This design is a nanobody, a small single-domain antibody fragment, that sits on a tail assembly protein; the target sequence may be only one domain of it. Every structure and every verdict on binding here comes from computed prediction, and nothing has been measured at the bench.

Target, tail assembly protein: MSVVVIQSNNIIPIDFGQFELQFQISDDNLVKREEHLNAVMDVGDKAKELKDSESLPLVKEVCQKAFDDLFGPEAFEKVYALSGNSAMETASMLLQALNGVIIEYRKRVEASNDSFTKYLK
Starting nanobody: QVKLEESGGGLVQAGGSLRLSCAASGSVSSIKSQGWFRQAPGKEREFVADIFMKSGSKYYADSVKGRFTIYRDNYKNTVYLQMNSLKPEDTAVYYCNARLEGSTEKYWGQGTQVTVSS

Predicted complex (target, then binder):
Amino acid sequence: MSVVVIQSNNIIPIDFGQFELQFQISDDNLVKREEHLNAVMDVGDKAKELKDSESLPLVKEVCQKAFDDLFGPEAFEKVYALSGNSAMETASMLLQALNGVIIEYRKRVEASNDSFTKYLK
Amino acid sequence: QVKLEESGGGLVQAGGSLRLSCAASGSVSSIKSQGWFRQAPGKEREFVADIFMKSGSKYYADSVKGRFTIYRDNYKNTVYLQMNSLKPEDTAVYYCNARLEGSTEKYWGQGTQVTVSS
């Protein structure tokens, strides 16, 4: 007789309306998510002191690195085009995606903990 | 509460290299980010590079990407700008800049002249 172990779903889909990106749940990607969130917050803060001609390329670059690192090489171009080629709108969408991912991940962890507690009775 | 002192400027031929230093003193633990702006005669001061102290995130103007590298030495409270492949259009006074946590105030050094000859 074997014990069956069931794997959790390790994908969080992110709906942009016209397309979907998939966040792969892994220790590396959770750490990368945190690092990219910090980078977006930092560049947003930096942008307050710069002219638009200086800040918009920086915001665009930070967003590109985040999307491509987390979702693959074409991810940024799709979101940027969806945004109407707006670095600031792309940054807003990135923040929504990164925050939504961690909220969903924490929900799944809570559900797992509740099931785990039932087994320990 | 923060004092910034730049050094390392000078005259160099095109294609050459210089390293600028910006030593911070005073309330250095409050610094959020530190970097450089530059100003050529008759032009507006423009952003060059910045580094955030906690995250280590680095930002560069498009005109210097791939040629300039910003980095820090936390023990000396000093931020460096390594400038390679210098061009005559890099000629300017370079000003160190710091921003503090929880403040909109900016602190500036006195500037150091960089001159790149053809």

Residues are numbered sequentially along each chain. In the starting model, the nanobody covers a largely helical patch of the target, rich in acidic residues but dotted with lysines and greasy side chains. Its Lys32 (CDR1), Arg99 and Lys106 (both CDR3) face the target's Asp45 and Glu49. Its Asp50 (CDR2) pairs with the target's Lys46. Phe37, Phe47 and Tyr59 cover the target's Leu50 and Leu58, while Phe52 and Ser55 reach Asp42. At the edge, the binder's Glu44 and Lys65 form salt bridges with the target's Lys51 and Glu61.

Each step tries one mutation on the best design so far.

## Step 1: Ser55→Asn

Ser55 lies in CDR2, where its small hydroxyl side chain hydrogen-bonds to the target's Asp42. The mutation swaps in a bulkier amide. Against the best design so far, Ser55→Asn is predicted to leave the binder a poorer binder, so Ser55 stays. In the model Asn55 hardly meets Asp42, and the neighbouring Tyr59 loses its hydrogen bond to the backbone of the target's Ala39. The larger side chain probably fits less well here.

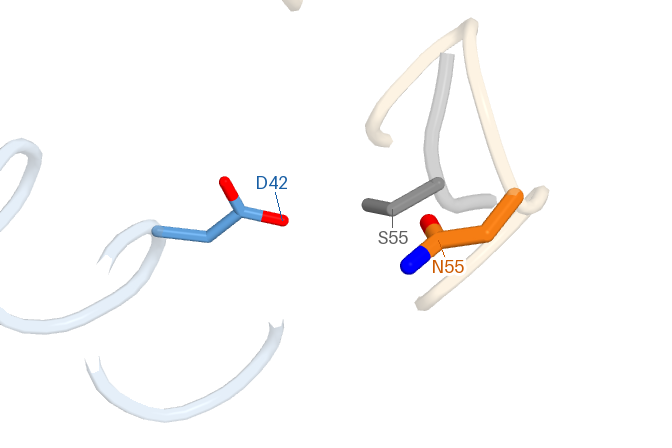
Close-up of Ser55→Asn, with the old side chain gray, the new one orange and the target's Asp42 blue. Only one of the repeated predictions is pictured each time, with dashes for its possible hydrogen bonds; a bond that most other predictions lack is treated as absent in the text.

## Step 2: Thr104→Asp

Thr104, in CDR3, has no steady contact with the target. The mutation replaces a neutral side chain with an acidic one. It would seem that Thr104→Asp leaves predicted affinity for the target higher, and the best design so far now carries Asp104. The new side chain forms a salt bridge with the target's Lys48, though it also sits near the like-charged Asp45. The likely gain is the new charge pairing, which appears to outweigh that repulsion.

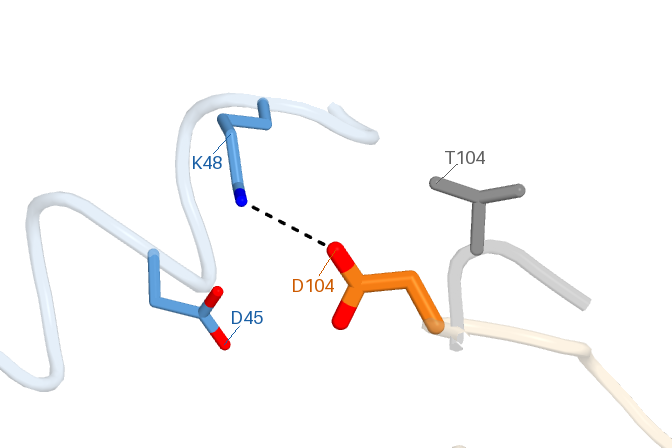
Close-up of Thr104→Asp, with the target's Asp45 and Lys48.

## Step 3: Lys32→Ile

Lys32, in CDR1, makes a salt bridge with the target's Asp45. Isoleucine offers a greasy side chain without charge. Quick pass on Lys32→Ile: the mutation seems to hurt predicted binding badly, and Lys32 is kept. Ile32 has almost no contact with Asp45. Losing a positive charge opposite an acid is the probable cost.

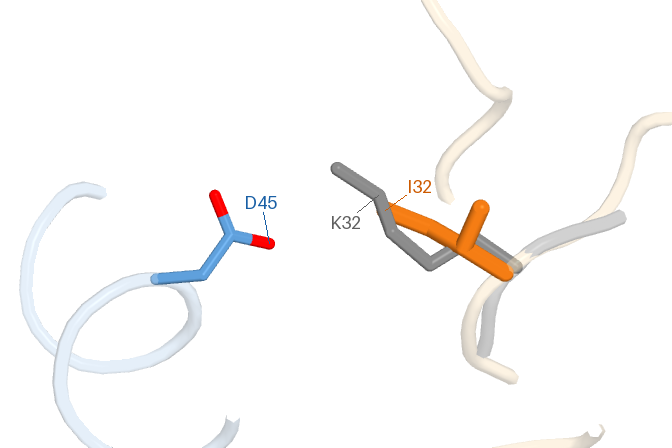
Close-up of Lys32→Ile, with the target's Asp45.

## Step 4: Lys106→Met

Lys106, in CDR3, lies against the target's Glu49 and forms a salt bridge with it. Methionine is similarly long but uncharged. The Lys106→Met variant's predicted affinity probably sinks below that of the best design so far, which keeps Lys106. Met106 still rests against Glu49, but the salt bridge is gone, so the charge seems to matter as well as the reach.

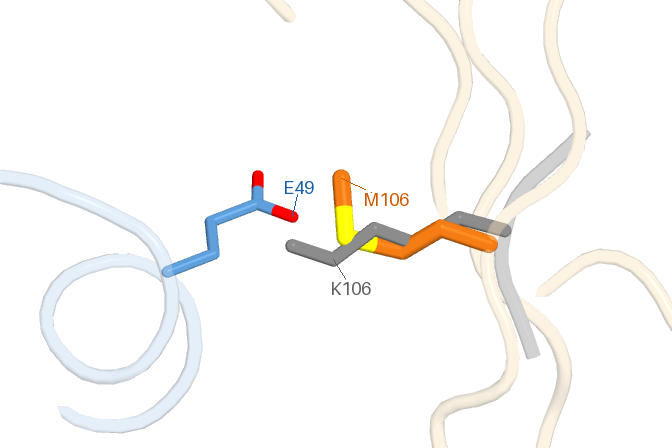
Close-up of Lys106→Met, with the target's Glu49.

## Step 5: Lys106→Asp

The same Lys106, with its salt bridge to the target's Glu49, is now changed to a short acidic residue. Model output for Lys106→Asp: impaired predicted binding to the target, and the mutation is dropped. Asp106 places a negative charge near the negative Glu49. The binder's Arg99 gains a hydrogen bond to the backbone of the target's Asp45, but this does not appear to make up for swapping attraction for repulsion.

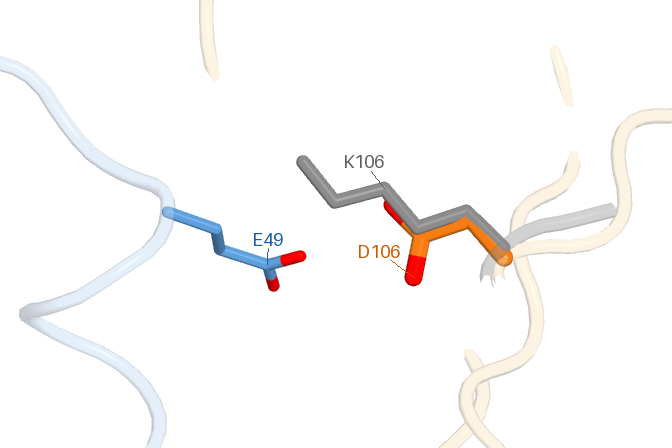
Close-up of Lys106→Asp, with the target's Glu49.

## Step 6: Lys58→Thr

Lys58 is a CDR2 residue with no steady target contact. Threonine is shorter and neutral. On the computed ranking, Lys58→Thr is probably a neutral change, and Lys58 remains. Thr58 makes no steady contact either, which fits a position that contributes little directly to the interface.

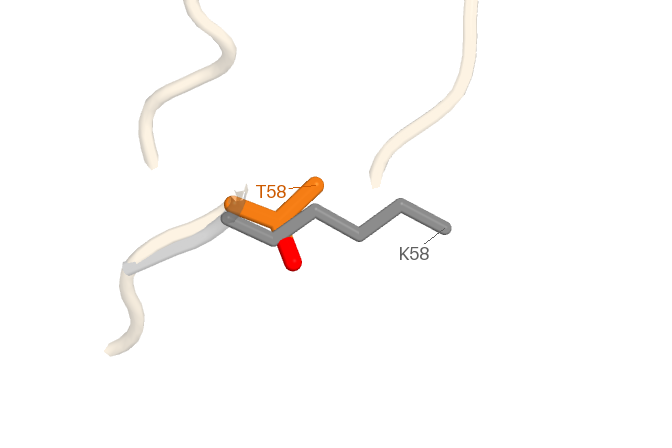
Close-up of Lys58→Thr, where no target residue is near enough to be drawn.

## Step 7: Lys32→Arg

Back in CDR1, Lys32 and its salt bridge with the target's Asp45 are tested with another positive side chain, the larger arginine. Against the best design so far, Lys32→Arg is predicted to leave the binder a poorer binder, so lysine stays. Yet Arg32 keeps the salt bridge and lies against Asp45 too, and Arg99 gains a hydrogen bond to that residue's backbone. The contacts do not explain the loss.

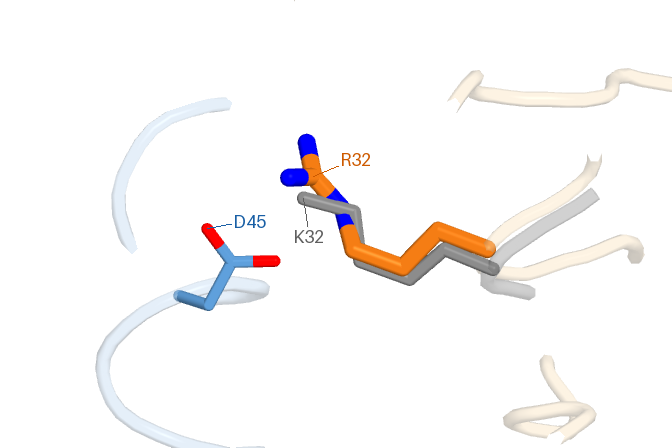
Close-up of Lys32→Arg, with the target's Asp45.

## Step 8: Asp50→Glu

Asp50, in CDR2, makes a salt bridge with the target's Lys46 while sitting near the like-charged Glu49. Glutamate keeps the charge on a longer side chain. It would seem that Asp50→Glu leaves predicted affinity lower, and Asp50 is retained. The salt bridge survives, but the whole pose shifts: Phe37 and Phe47 lose the target's Leu50, and Glu44 loses its salt bridge with Lys51. The extra length probably disturbs the fit.

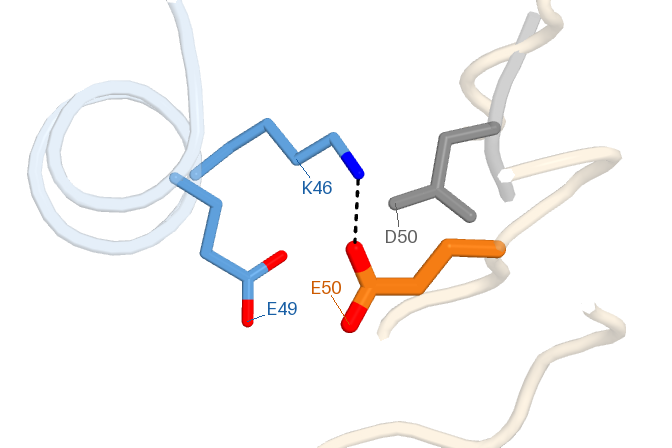
Close-up of Asp50→Glu, with the target's Lys46 and Glu49.

## Step 9: Phe52→His

Phe52, in CDR2, lies against the target's Asp42 and Lys46. Histidine is also aromatic, but smaller and more polar. Quick pass on Phe52→His: it seems to hurt predicted binding, and Phe52 stays. His52 keeps Asp42 but loses Lys46, and Tyr59 loses its hydrogen bond to the backbone of Ala39. A smaller, more polar ring probably covers this spot less well.

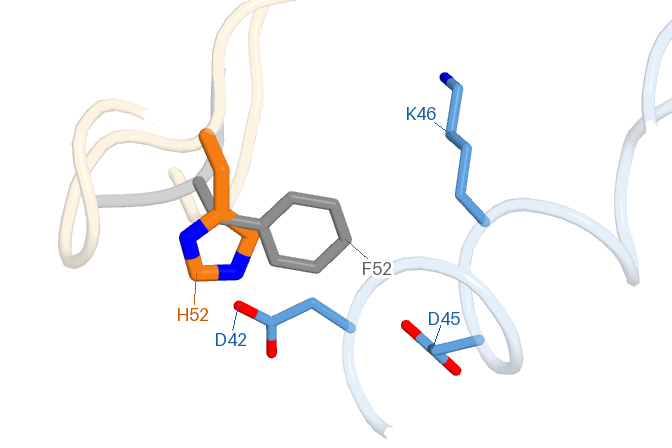
Close-up of Phe52→His, with the target's Asp42, Asp45 and Lys46.

## Step 10: Asp50→Leu

Asp50, with its salt bridge to the target's Lys46, now gives way to an uncharged, greasy leucine. The Asp50→Leu variant's predicted affinity probably sinks far below that of the best design so far, and Asp50 is kept. The model cannot settle on a reliable binding arrangement, so there are no new contacts to read. Leaving Lys46 without its acidic partner is a likely contributor.

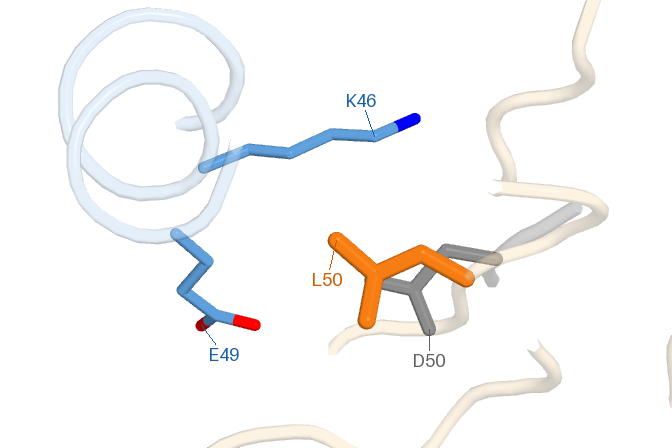
Close-up of Asp50→Leu, with the target's Lys46 and Glu49.

## Step 11: Tyr59→Lys

Tyr59, in CDR2, rests on the target's Val43 and Leu58 and hydrogen-bonds to the backbone of Ala39. Lysine brings a flexible, charged chain in place of the ring. Model output for Tyr59→Lys: severely impaired predicted binding, so Tyr59 remains. Again no trustworthy pose emerges. A charged side chain probably suits this greasy contact poorly.

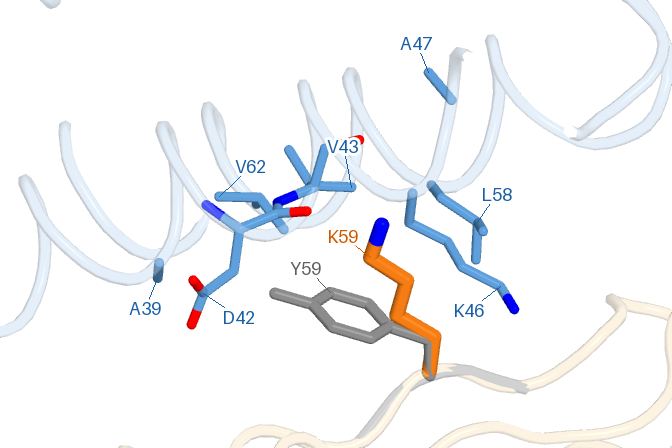
Tyr59→Lys laid onto the earlier design's pose, near the target's Ala39, Asp42, Val43, Lys46, Ala47, Leu58 and Val62.

## Step 12: Ser57→Asn

Ser57, in CDR2, only grazes the target's Ala39 and Asp42. Asparagine is larger and carries a polar amide. On the computed ranking, Ser57→Asn is probably a better binder, and it joins Asp104 in the best design so far. Asn57 now sits against Ala39 and hydrogen-bonds to Asp42. The larger polar side chain probably helps by making contacts that serine does not.

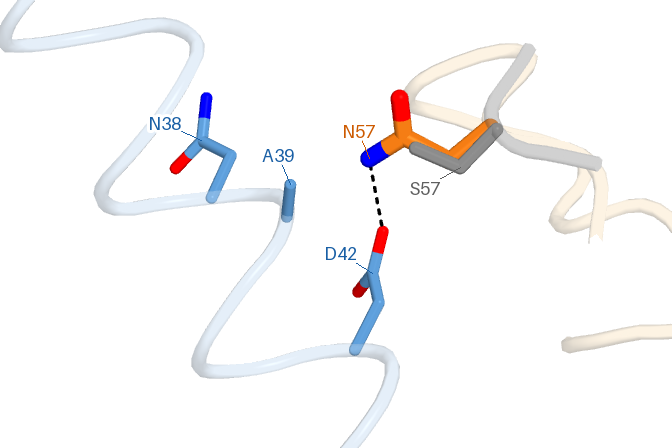
Close-up of Ser57→Asn, with the target's Asn38, Ala39 and Asp42.

## Step 13: Ser33→Asn

Ser33, in CDR1, has no steady target contact. The mutation again exchanges serine for the larger asparagine. Against the best design so far, Ser33→Asn is predicted to leave the binder essentially unchanged, and it is not adopted. Asn33 does hydrogen-bond to the target's Glu49, but Lys32 loses its close packing with Asp45 and Tyr59 loses Val62. These gains and losses may roughly cancel.

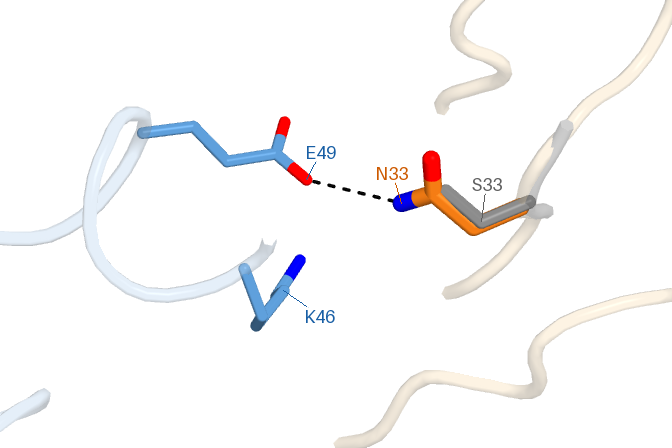
Close-up of Ser33→Asn, with the target's Lys46 and Glu49.

## Step 14: Phe52→Arg

Phe52, resting on the target's Asp42 and Lys46, is replaced by a long, positively charged arginine. It would seem that Phe52→Arg leaves predicted affinity lower, and Phe52 stays. This happens even though Arg52 forms salt bridges with Asp42, Asp45 and Glu49. It also crowds the like-charged Lys46, and Phe47 loses Leu58. The new attractions apparently do not repay the loss of the aromatic ring.

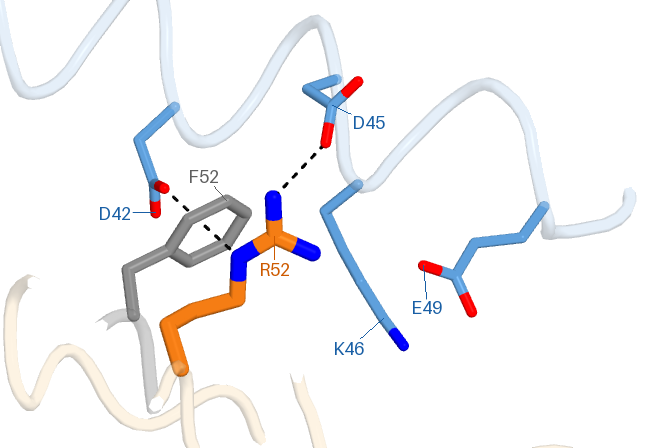
Close-up of Phe52→Arg, with the target's Asp42, Asp45, Lys46 and Glu49.

## Step 15: Asn57→Lys

Asn57 touches the target's Ala39 and hydrogen-bonds to Asp42. Lysine is longer and positively charged. Quick pass on Asn57→Lys: it seems to hurt predicted binding badly, so Asn57 is kept. Lys57 still touches Ala39 but loses the hydrogen bond, and Tyr59 loses its contact with Asp42. A positive charge near an acid might have been expected to help, so the contacts only partly explain the size of the drop.

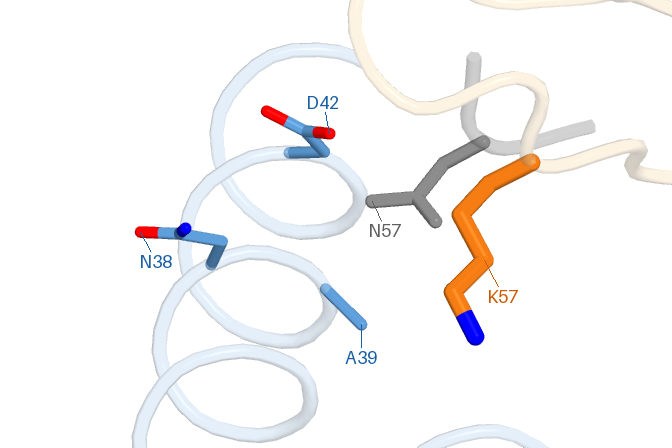
Close-up of Asn57→Lys, with the target's Asn38, Ala39 and Asp42.

## Step 16: Tyr59→Lys

The Tyr59→Lys mutation returns, this time alongside Asn57. Tyr59 now covers the target's Asp42, Val43, Leu58 and Val62, and hydrogen-bonds to the backbone of Ala39. The variant's predicted affinity probably sinks far below that of the best design so far, which keeps Tyr59. As before, the model finds no dependable pose, consistent with a poor match between lysine and a mostly greasy surface.

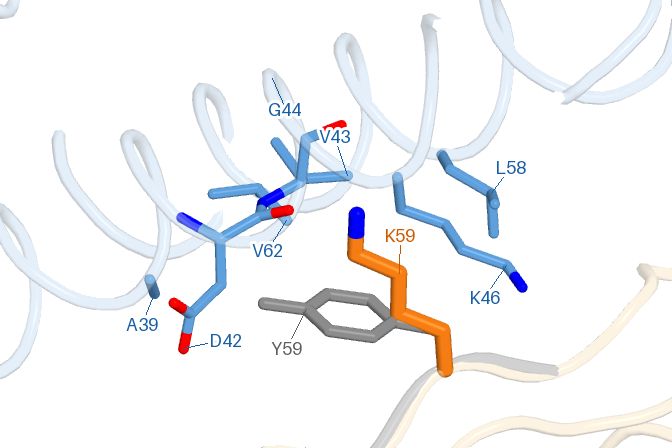
Tyr59→Lys laid onto the earlier design's pose, near the target's Ala39, Asp42, Val43, Gly44, Lys46, Leu58 and Val62.

## Step 17: Tyr59→Phe

Tyr59, with those same contacts, now becomes phenylalanine, which keeps the ring but drops the hydroxyl. Model output for Tyr59→Phe: improved predicted binding to the target, so Phe59 joins Asp104 and Asn57 in the best design so far. The hydrogen bond to Ala39's backbone disappears, while all four packing contacts remain. A less polar ring probably suits this surface better.

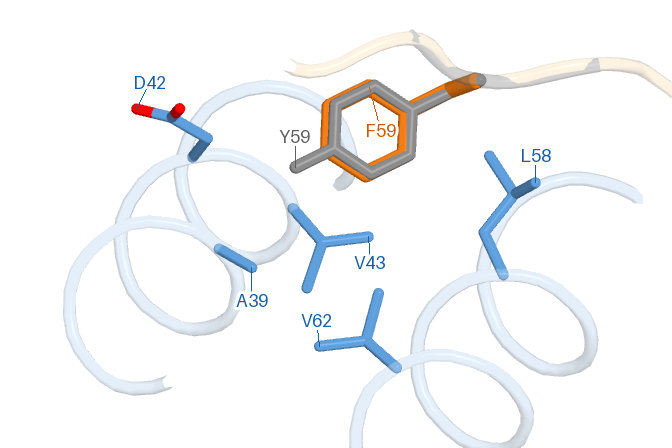
Close-up of Tyr59→Phe, with the target's Ala39, Asp42, Val43, Leu58 and Val62.

## Step 18: Arg99→Tyr

Arg99, in CDR3, forms salt bridges with the target's Asp45 and Glu49 but sits near the like-charged Lys46. Tyrosine swaps the charge for an aromatic ring. On the computed ranking, Arg99→Tyr is probably a neutral change, and Arg99 stays. Tyr99 keeps its contact with Glu49 and loses both salt bridges. Relief from the repulsion by Lys46 may offset part of that loss.

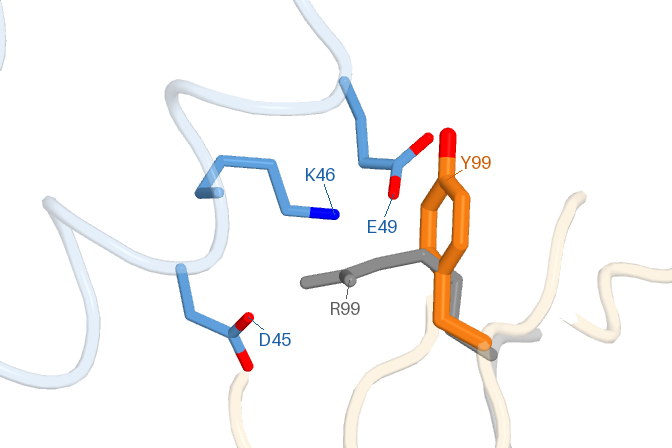
Close-up of Arg99→Tyr, with the target's Asp45, Lys46 and Glu49.

## Step 19: Phe59→Thr

Phe59 covers the target's Asp42, Val43, Leu58 and Val62. Threonine is much smaller and has no ring. Against the best design so far, Phe59→Thr is predicted to leave the binder a much poorer binder, so Phe59 is kept. Thr59 touches only Leu58. Losing most of the greasy surface is the likely cause.

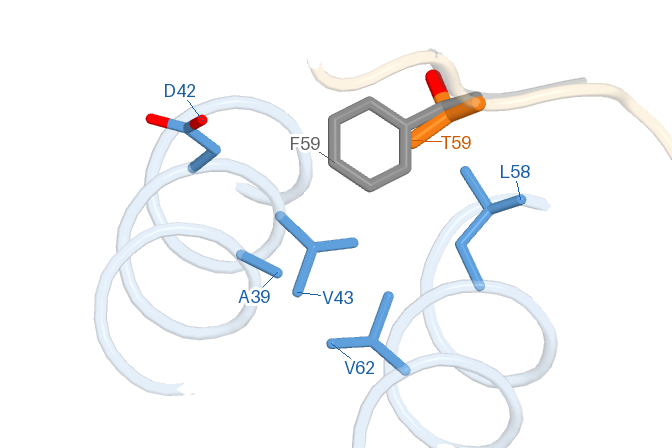
Close-up of Phe59→Thr, with the target's Ala39, Asp42, Val43, Leu58 and Val62.

## What this target wants from a binder

The overall best design carries Thr104→Asp, Ser57→Asn and Tyr59→Phe, and is predicted to bind far better than the start.

Final nanobody: QVKLEESGGGLVQAGGSLRLSCAASGSVSSIKSQGWFRQAPGKEREFVADIFMKSGNKFYADSVKGRFTIYRDNYKNTVYLQMNSLKPEDTAVYYCNARLEGSDEKYWGQGTQVTVSS

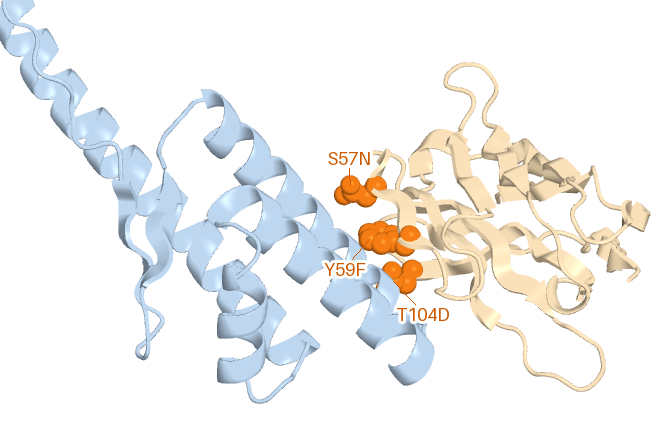
The whole final complex, with the target pale blue, the binder pale orange and the side chains that differ from the start shown as orange spheres.

The predictions favor a greasy aromatic ring at position 59, over the target's Val43, Leu58 and Val62; lysine and threonine there fare very badly. Position 52 also favors phenylalanine: neither histidine nor arginine replaces it well, even when arginine gains salt bridges.

Charge needs careful placement. Keep lysine at 32, facing Asp45, and at 106, facing Glu49. Keep aspartate at 50 for Lys46, since even glutamate is predicted to be worse. Arginine at 99 looks replaceable by tyrosine, despite its salt bridges. Aspartate at 104 is favored, but its salt bridge with Lys48 does not appear in the final model, so the reason for its benefit is less certain.

Near Asp42, small differences count: serine suits position 55, while asparagine suits 57, where lysine is strongly disfavored. Positions 33 and 58 tolerate the single changes tried. Avoid removing well-paired charges, putting charge at position 59, or assuming that an extra contact must mean higher predicted affinity.